The starting design is an 86-residue helical minibinder directed at non-structural maintenance of chromosomes element 1 homolog from the Culex pipiens complex. All structures here are computed, so every effect on binding is a prediction rather than a measurement.

Target sequence: MAYSDVHRAFLQAISHHGFISSKQALTILLSIYTEYHTDDTIPNEHHLVGVITSINAKIARYSQKIKLVRFEPNRTDYYVFCNLSDRSLADRLHPCYTDSEVAYFWIVLKEIACGEGQSASPFLCLNLNEHITDRPRVSKVRAEELLDEWTRAGYFFPESNGTWILGVRTVAEFGQFLRDKFEDKIDVCLLCKEAAFYGVRCRHCPETFHTRCINTYLQRLTVCPGCKEVWIVTVDGLKSEEEVPKLPRGSM

Starting design: MSKEELRELIREMLEEIEELLEEVIIKADKMGPQVSPKDNVELFQHEQRFEELKQKYQYVESKEEMEELVEEAEELIERAEELLER

Structure prediction before any mutation:
Amino acid sequence: MAYSDVHRAFLQAISHHGFISSKQALTILLSIYTEYHTDDTIPNEHHLVGVITSINAKIARYSQKIKLVRFEPNRTDYYVFCNLSDRSLADRLHPCYTDSEVAYFWIVLKEIACGEGQSASPFLCLNLNEHITDRPRVSKVRAEELLDEWTRAGYFFPESNGTWILGVRTVAEFGQFLRDKFEDKIDVCLLCKEAAFYGVRCRHCPETFHTRCINTYLQRLTVCPGCKEVWIVTVDGLKSEEEVPKLPRGSM
Amino acid sequence: MSKEELRELIREMLEEIEELLEEVIIKADKMGPQVSPKDNVELFQHEQRFEELKQKYQYVESKEEMEELVEEAEELIERAEELLER
Repeated sequence: MAYSDVHRAFLQAISHHGFISSKQALTILLSIYTEYHTDDTIPNEHHLVGVITSINAKIARYSQKIKLVRFEPNRTDYYVFCNLSDRSLADRLHPCYTDSEVAYFWIVLKEIACGEGQSASPFLCLNLNEHITDRPRVSKVRAEELLDEWTRAGYFFPESNGTWILGVRTVAEFGQFLRDKFEDKIDVCLLCKEAAFYGVRCRHCPETFHTRCINTYLQRLTVCPGCKEVWIVTVDGLKSEEEVPKLPRGSM
Repeated sequence: MSKEELRELIREMLEEIEELLEEVIIKADKMGPQVSPKDNVELFQHEQRFEELKQKYQYVESKEEMEELVEEAEELIERAEELLER
């Protein structure tokens, strides 16, 4: 299918949302097909992959990409609109943020990514506003608004225990930046060589893998990519994610 | 080269990559436990890059994009040949 108004409309939609689940992406594509596509085709995952692949070819020159990311904490696949430019963190965030607000975002993001347990309480995040020293502090009311905005935008994710962890938008857009900056604190998936904030760990060695990467690898092979020990699968492969060990958040 | 010529070249290169990878996989399966974990990871990564290239080929439209795919395909052929010689 040639690049068309369907592609432009989908790009506009995902750029506006920032991130959407795979299910929502199909719903959006169906709505777009109804508006612009004259045949009665009901779009499926193959159509969605095709549209996104064509969009990515067009936006790559702007250092932009729509990434498919599995967010392990809620077991949901997301398409995330990413700005991967080498420019400053301020340029990647919405341009309406002040220098102080960008500094606050960075302090919170760093605390969660690099702090003990790779999580932080909302109270800790709010109090980090007091650690801005090289510019005016953000007001307490504004800091609360920003944290709420950034959580809704997908940069932070509230867990059921009340703490915050990195959200899917941070993982997709800033993951490599964080890995480059904090190499010794951020794991890497042995199979794809990208940062692995979430995933599974071998039972016999310290190697870490994205769930999608290891599941694909194990389609042909039966041993750990790092240590050769047999990768013992449950009844349905790496099945029942409730039963598969996840990367430790509080057990380092 | 014209768009049509580039599209045909890429198609031929994709067929070559597929044939080389099939040979590498057969060789690796025969060697079994003798294949190092590093070599299995490299083969996995090459297979994933090949799948991505096939997907890009399905939707490529501009001559500039096609030229980029040719370069990527050449790299994949070279890597596949290196894996086969191991």

The binder's second helix spans two target patches. At one, binder N40, V41 and F44 settle against a surface formed by target L191, Y217, L221 and their neighbors, while binder D29 pairs with target R220. At the other, binder Q55 and Y59 rest on the helix carrying target T53. Below, residues belong to the binder unless marked as the target's.

## Trial 1: E47D

E47, in helix 2, has no consistent target partner. What does shortening it to aspartate do?

Result: Predicted affinity is lower, and the variant has no reliable placement. Contacts do not explain this, though aspartate's poorer fit in helices might.

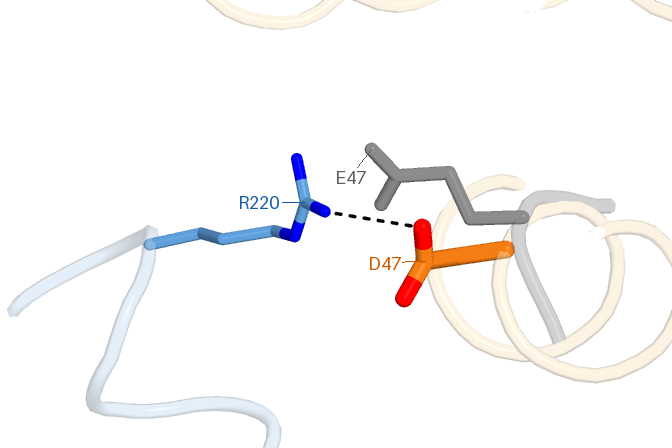
E47D near target R220, with the old side chain gray, the new one orange and target residues blue. Only one of the repeated predictions is pictured each time, with dashes for its possible hydrogen bonds; the text counts only contacts that most of the models share.

## Trial 2: L43Y

L43, in helix 2, grazes target R220. How does a bulkier tyrosine fare?

Result: The mutation is expected to hurt. Y43 finds no lasting partner, and although P37 gains target G226, F44 loses target C213, suggesting a shift in seating.

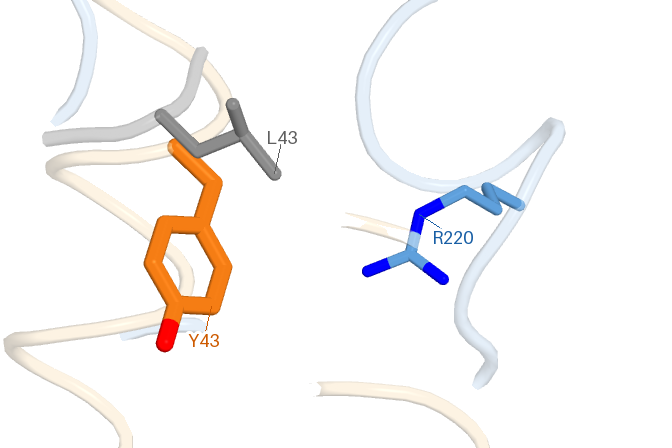
L43Y beside target R220.

## Trial 3: F44E

F44, in helix 2, nestles against target L191, C213, T216 and Y217. What if it becomes glutamate?

Result: Predicted affinity is far lower, with no dependable bound arrangement. This largely nonpolar patch probably cannot repay the cost of stripping water from a charge.

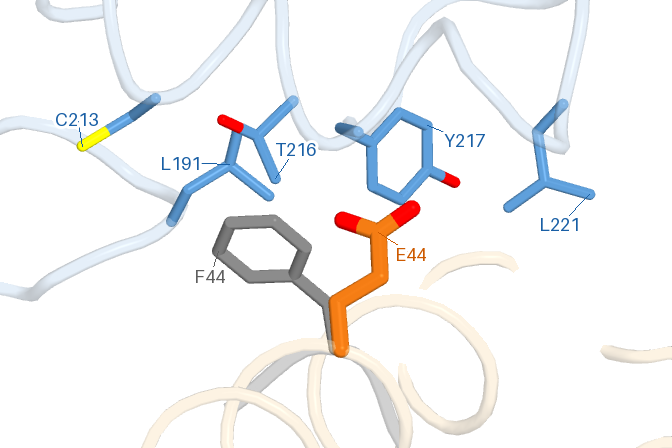
F44E, overlaid on the earlier pose, with target L191, C213, T216 and Y217.

## Trial 4: I25K and Y59F

I25, in helix 1, brushes target R220, and Y59, in helix 2, lies on target G50 and T53. What follows from lysine at 25 and phenylalanine at 59?

Result: This is expected to be a stronger binder and becomes the running best. K25 leans on target R220, and F59 extends its reach to target H46 and V49. Hydrogen bonds appear from the V35 backbone to target K228 and from N40 to target R220. Losing the hydroxyl may let the ring sit more snugly, but either mutation could be responsible.

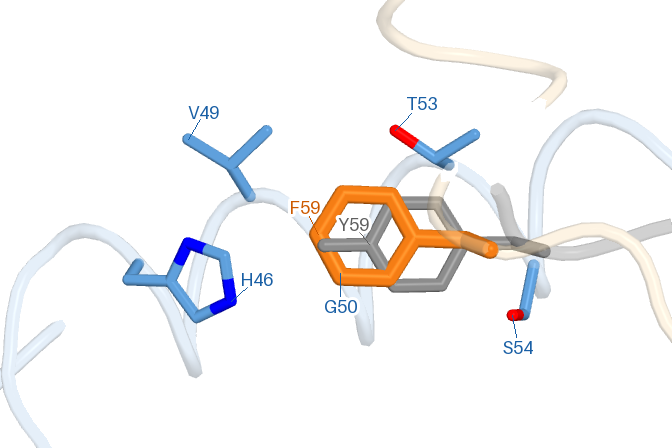
Y59F with target H46, V49, G50 and T53.

## Trial 5: S36N, P37A and E61K

Loop residue S36 skims target K228, P37 in helix 2 rests against it, and loop residue E61 now meets target M1. What do asparagine, alanine and lysine do in their places?

Result: Together they lower predicted affinity. A37 keeps its contact, but N36 drifts free and K61 only grazes target M1. Hydrogen bonds from the P33 and V35 backbones to target K228 vanish, as does that from Q55 to target T53, which may explain the decline.

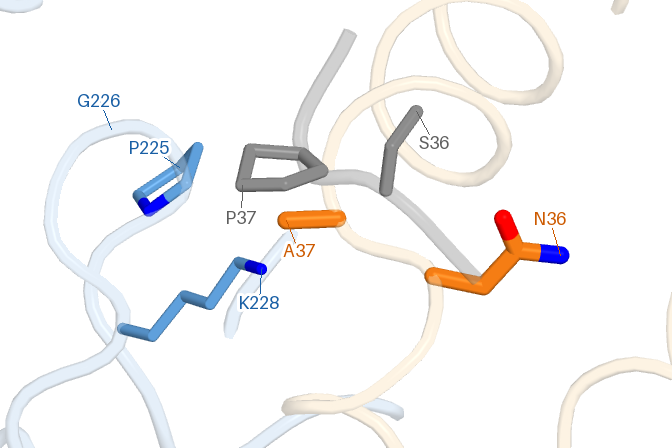
P37A and S36N with target P225, G226 and K228.

## Trial 6: D29E and V41Q

D29, in helix 1, forms a salt bridge with target R220, while V41, in helix 2, sits among target L190, L191 and P225. What if they become glutamate and glutamine?

Result: A much weaker binder is expected, without a reliable placement. Glutamine may be too polar for that hydrophobic site, or the longer acid may misalign the salt bridge.

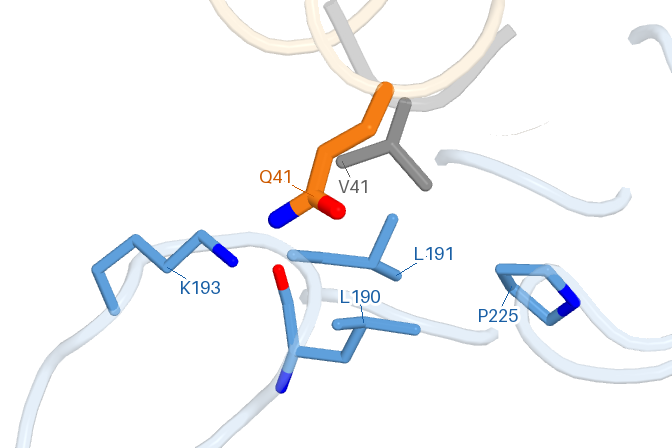
V41Q, overlaid on the earlier pose, with target L190, L191 and P225.

## Trial 7: F59M and E61V

F59 covers target H46, V49, G50 and T53, and E61 touches target M1. How do methionine and valine compare?

Result: Predicted affinity falls sharply, and the binding arrangement becomes uncertain. Flexible methionine may replace a flat ring poorly, though valine could also contribute.

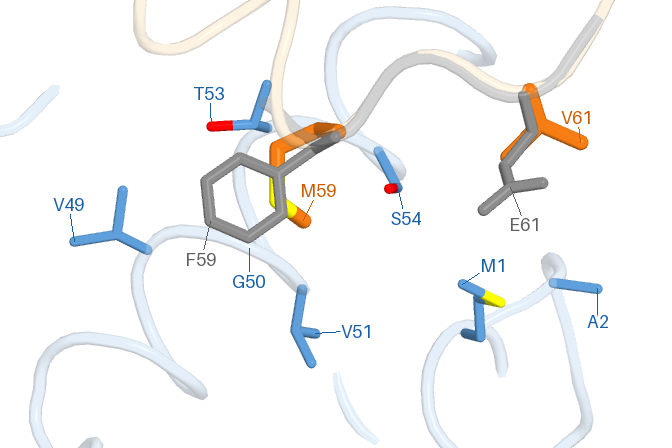
F59M and E61V, overlaid on the earlier pose, with target M1, A2, V49, G50 and T53.

## Trial 8: P37L, Q55E and E65K

P37 rests on target K228, and Q55 touches target V49 and hydrogen-bonds to target T53. E65, in helix 3, skims target A57 and K58. What happens with leucine, glutamate and lysine, respectively?

Result: The combination is expected to hurt greatly and yields no trustworthy pose. Crowding at 37 and repulsion between K65 and target K58 are both plausible causes.

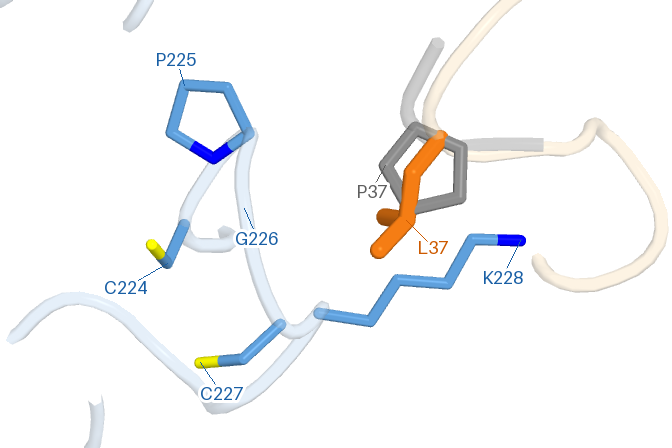
P37L with target P225, G226 and K228.

## Trial 9: P33A

P33, in the loop before helix 2, hydrogen-bonds through its backbone to target K228. What does alanine do here?

Result: Predicted affinity is essentially unchanged, and the running best keeps proline. A33 makes the same bond, presumably because it needs only the backbone.

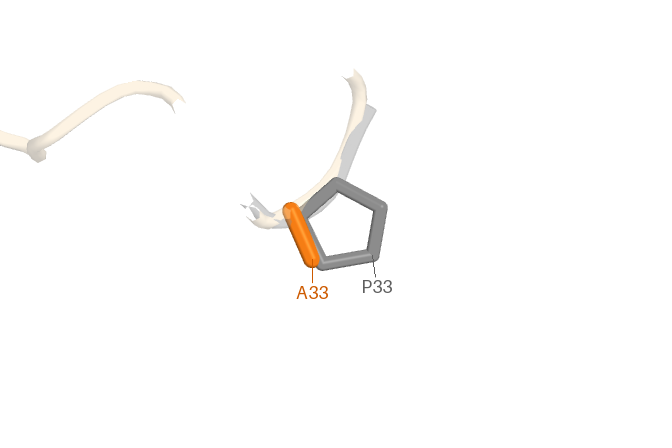
P33A, with no target residue near enough to be drawn.

## Trial 10: F59H

F59 lies across target H46, V49, G50 and T53. How does histidine's ring compare?

Result: The variant is expected to be a weaker binder. H59 retains only target G50 and T53, and the hydrogen bonds from V35 to target K228 and Q55 to target T53 disappear. A smaller, more polar ring seems to cover this surface less well.

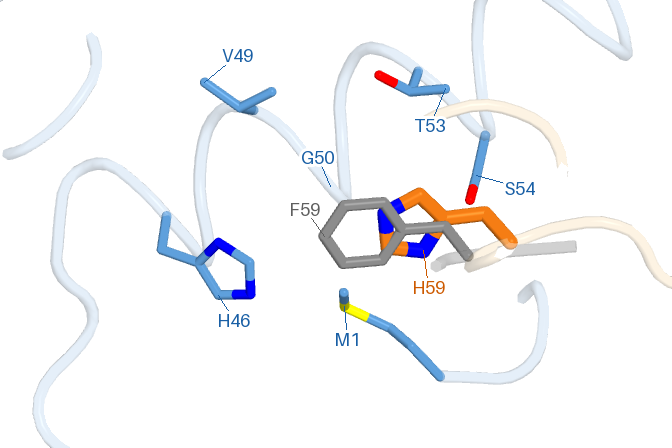
F59H with target H46, V49, G50 and T53.

## Trial 11: P37A

P37 leans on target K228 near the start of helix 2. What does alanine do on its own?

Result: Predicted affinity is higher, and P37A joins the running best. A37 touches the same partner, so contacts do not explain the gain, though a smaller residue may fit more easily. The loss in trial 5 now points toward S36N, E61K or the combination.

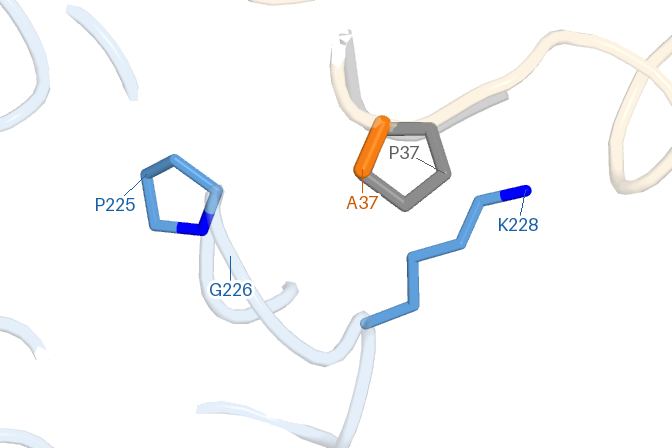
P37A with target P225, G226 and K228.

## Trial 12: A37I and K56S

A37 contacts target K228, and K56, further along helix 2, brushes target T53. What if they become isoleucine and serine?

Result: Predicted affinity is much lower. I37 moves onto target P225 and G226, while N40 loses target L221, V41 loses target P225 and Q55 loses target V49. The branched side chain may wedge the helix away, but its effect is not separated from that of K56S.

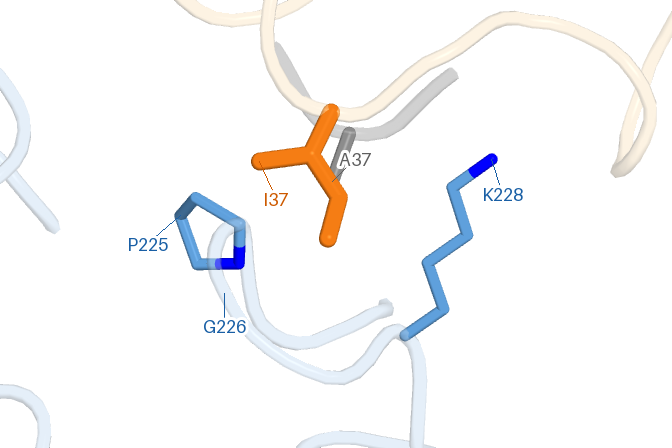
A37I with target P225, G226 and K228.

## Trial 13: S36E, F44I and Q55N

S36 grazes target K228, F44 fills the patch around target L191 and Y217, and Q55 engages target V49 and T53. How do glutamate, isoleucine and asparagine fare in their places?

Result: A far weaker binder is expected, with no settled placement. Given trial 3, losing the aromatic ring is a reasonable suspect, although the other mutations may share the blame.

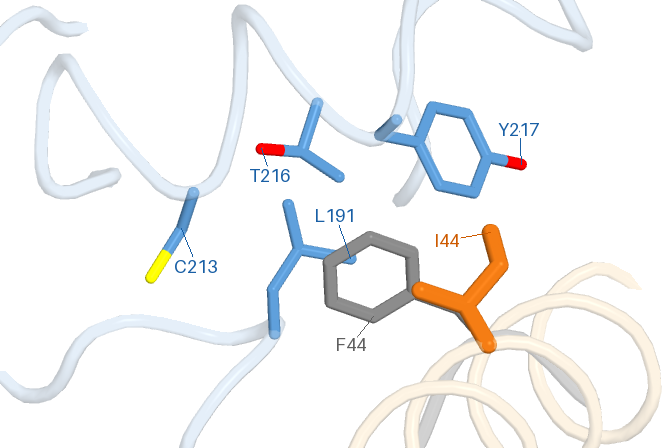
F44I, overlaid on the earlier pose, with target L191, C213, T216 and Y217.

## Trial 14: Q55E

Q55 lies against target V49 and hydrogen-bonds to target T53. What does glutamate alone do?

Result: Predicted affinity holds about level, and glutamine stays. E55 keeps target V49 but loses the hydrogen bond, suggesting that this bond adds little and that trial 8 suffers mainly from its other mutations.

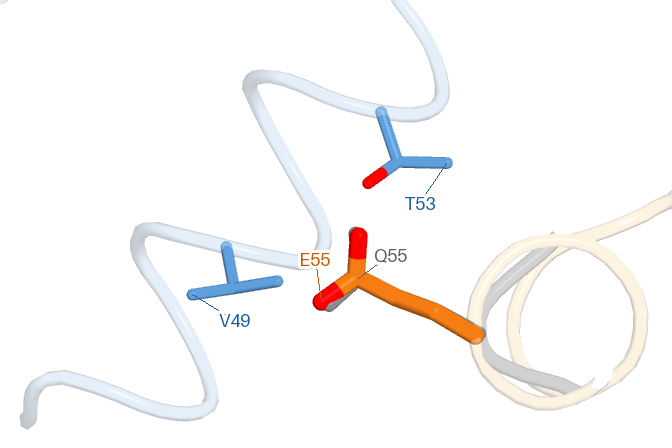
Q55E with target V49 and T53.

## Trial 15: A37T

A37 sits against target K228. What if it becomes threonine?

Result: The change is expected to hurt. T37 hydrogen-bonds to the backbone of target P225 and G226, yet V41 loses target P225. The added bulk apparently costs more in neighboring packing than the bonding returns.

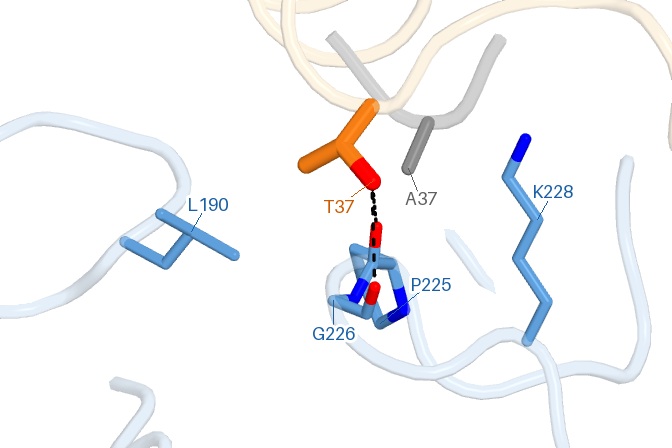
A37T with target L190, P225, G226 and K228.

## Trial 16: E65D

In the running best, E65 lightly touches target A57. How does a shorter acid compare?

Result: No clear change in affinity is predicted, and the mutation is not kept. D65 makes the same glancing contact.

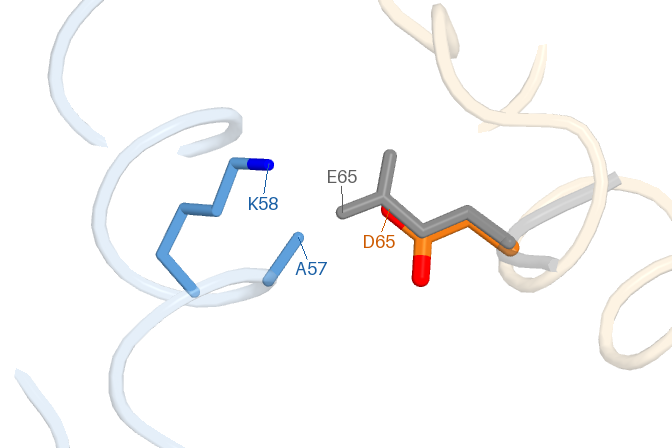
E65D with target A57 and K58.

## Trial 17: E65Q

E65 still just reaches target A57. What if glutamine removes its charge?

Result: Expected affinity is again similar, so glutamate remains. Q65 grazes target A57, and F44 loses target C213 without evident cost. Negative charge at 65 appears dispensable in this design.

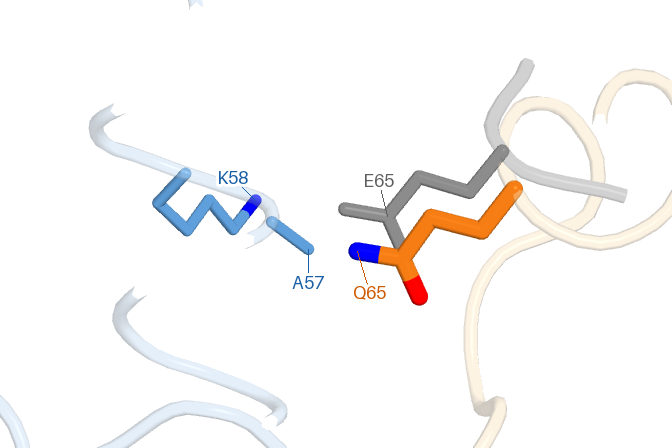
E65Q with target A57 and K58.

## Trial 18: E12R, Q58E and E61D

E12, in helix 1, has no regular target partner, and Q58, in helix 2, brushes target H46. E61 now rests on target A2 and hydrogen-bonds to its backbone. What do arginine, glutamate and aspartate do, respectively?

Result: Predicted affinity is higher, making this the running best. E58 hydrogen-bonds to target H46, D61 stays on target A2 without the backbone bond, and R12 remains unengaged. Pairing an acid with histidine may supply the gain, but no trial isolates it.

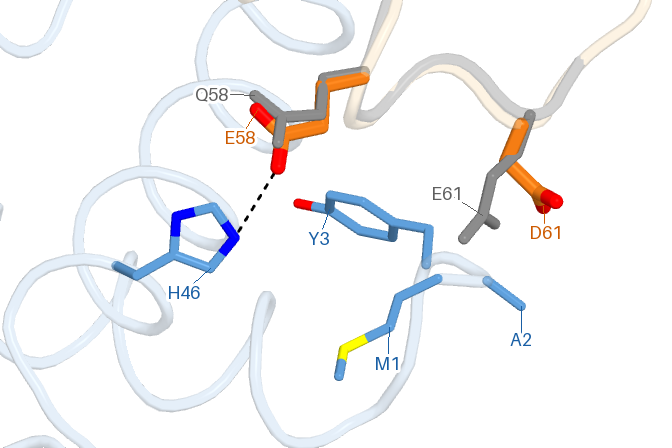
E61D and Q58E with target M1, A2, Y3 and H46.

## The resulting design

The overall best carries E12R, I25K, P37A, Q58E, Y59F and E61D. Its interface is modeled with confidence, and its predicted affinity is far higher than the starting design's.

Final sequence: MSKEELRELIRRMLEEIEELLEEVKIKADKMGPQVSAKDNVELFQHEQRFEELKQKYEFVDSKEEMEELVEEAEELIERAEELLER

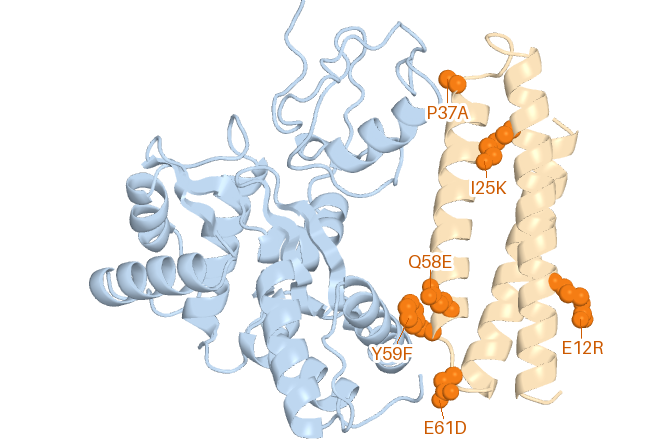
The final complex, with the target pale blue, the binder pale orange and side chains that differ from the start as orange spheres.

## What this target wants

The predictions favor a nonpolar center on helix 2, with phenylalanine at 44 against target L191, T216 and Y217, and valine at 41 against target L190, L191 and P225. Alanine is the best residue tried at 37, beside target K228. At the other patch they favor phenylalanine at 59, possibly helped by glutamate at 58 bonding to target H46.

Polar links surround this packing in the final model. D29 pairs with target R220, Q45 bonds to the backbone of target L191, and the backbones of 33 and 35 hold target K228. E65 also pairs with target K58, although positions 33, 55 and 65 tolerate the single mutations tried in earlier designs.

The predictions argue against glutamate at 44, histidine at 59, tyrosine at 43, aspartate at 47 and added bulk at 37. Combined mutations cast less certain doubt on a polar residue at 41 and on nonaromatic hydrophobic residues at 44 or 59. Overall, they favor preserving close nonpolar packing over adding a hydrogen bond that disturbs it.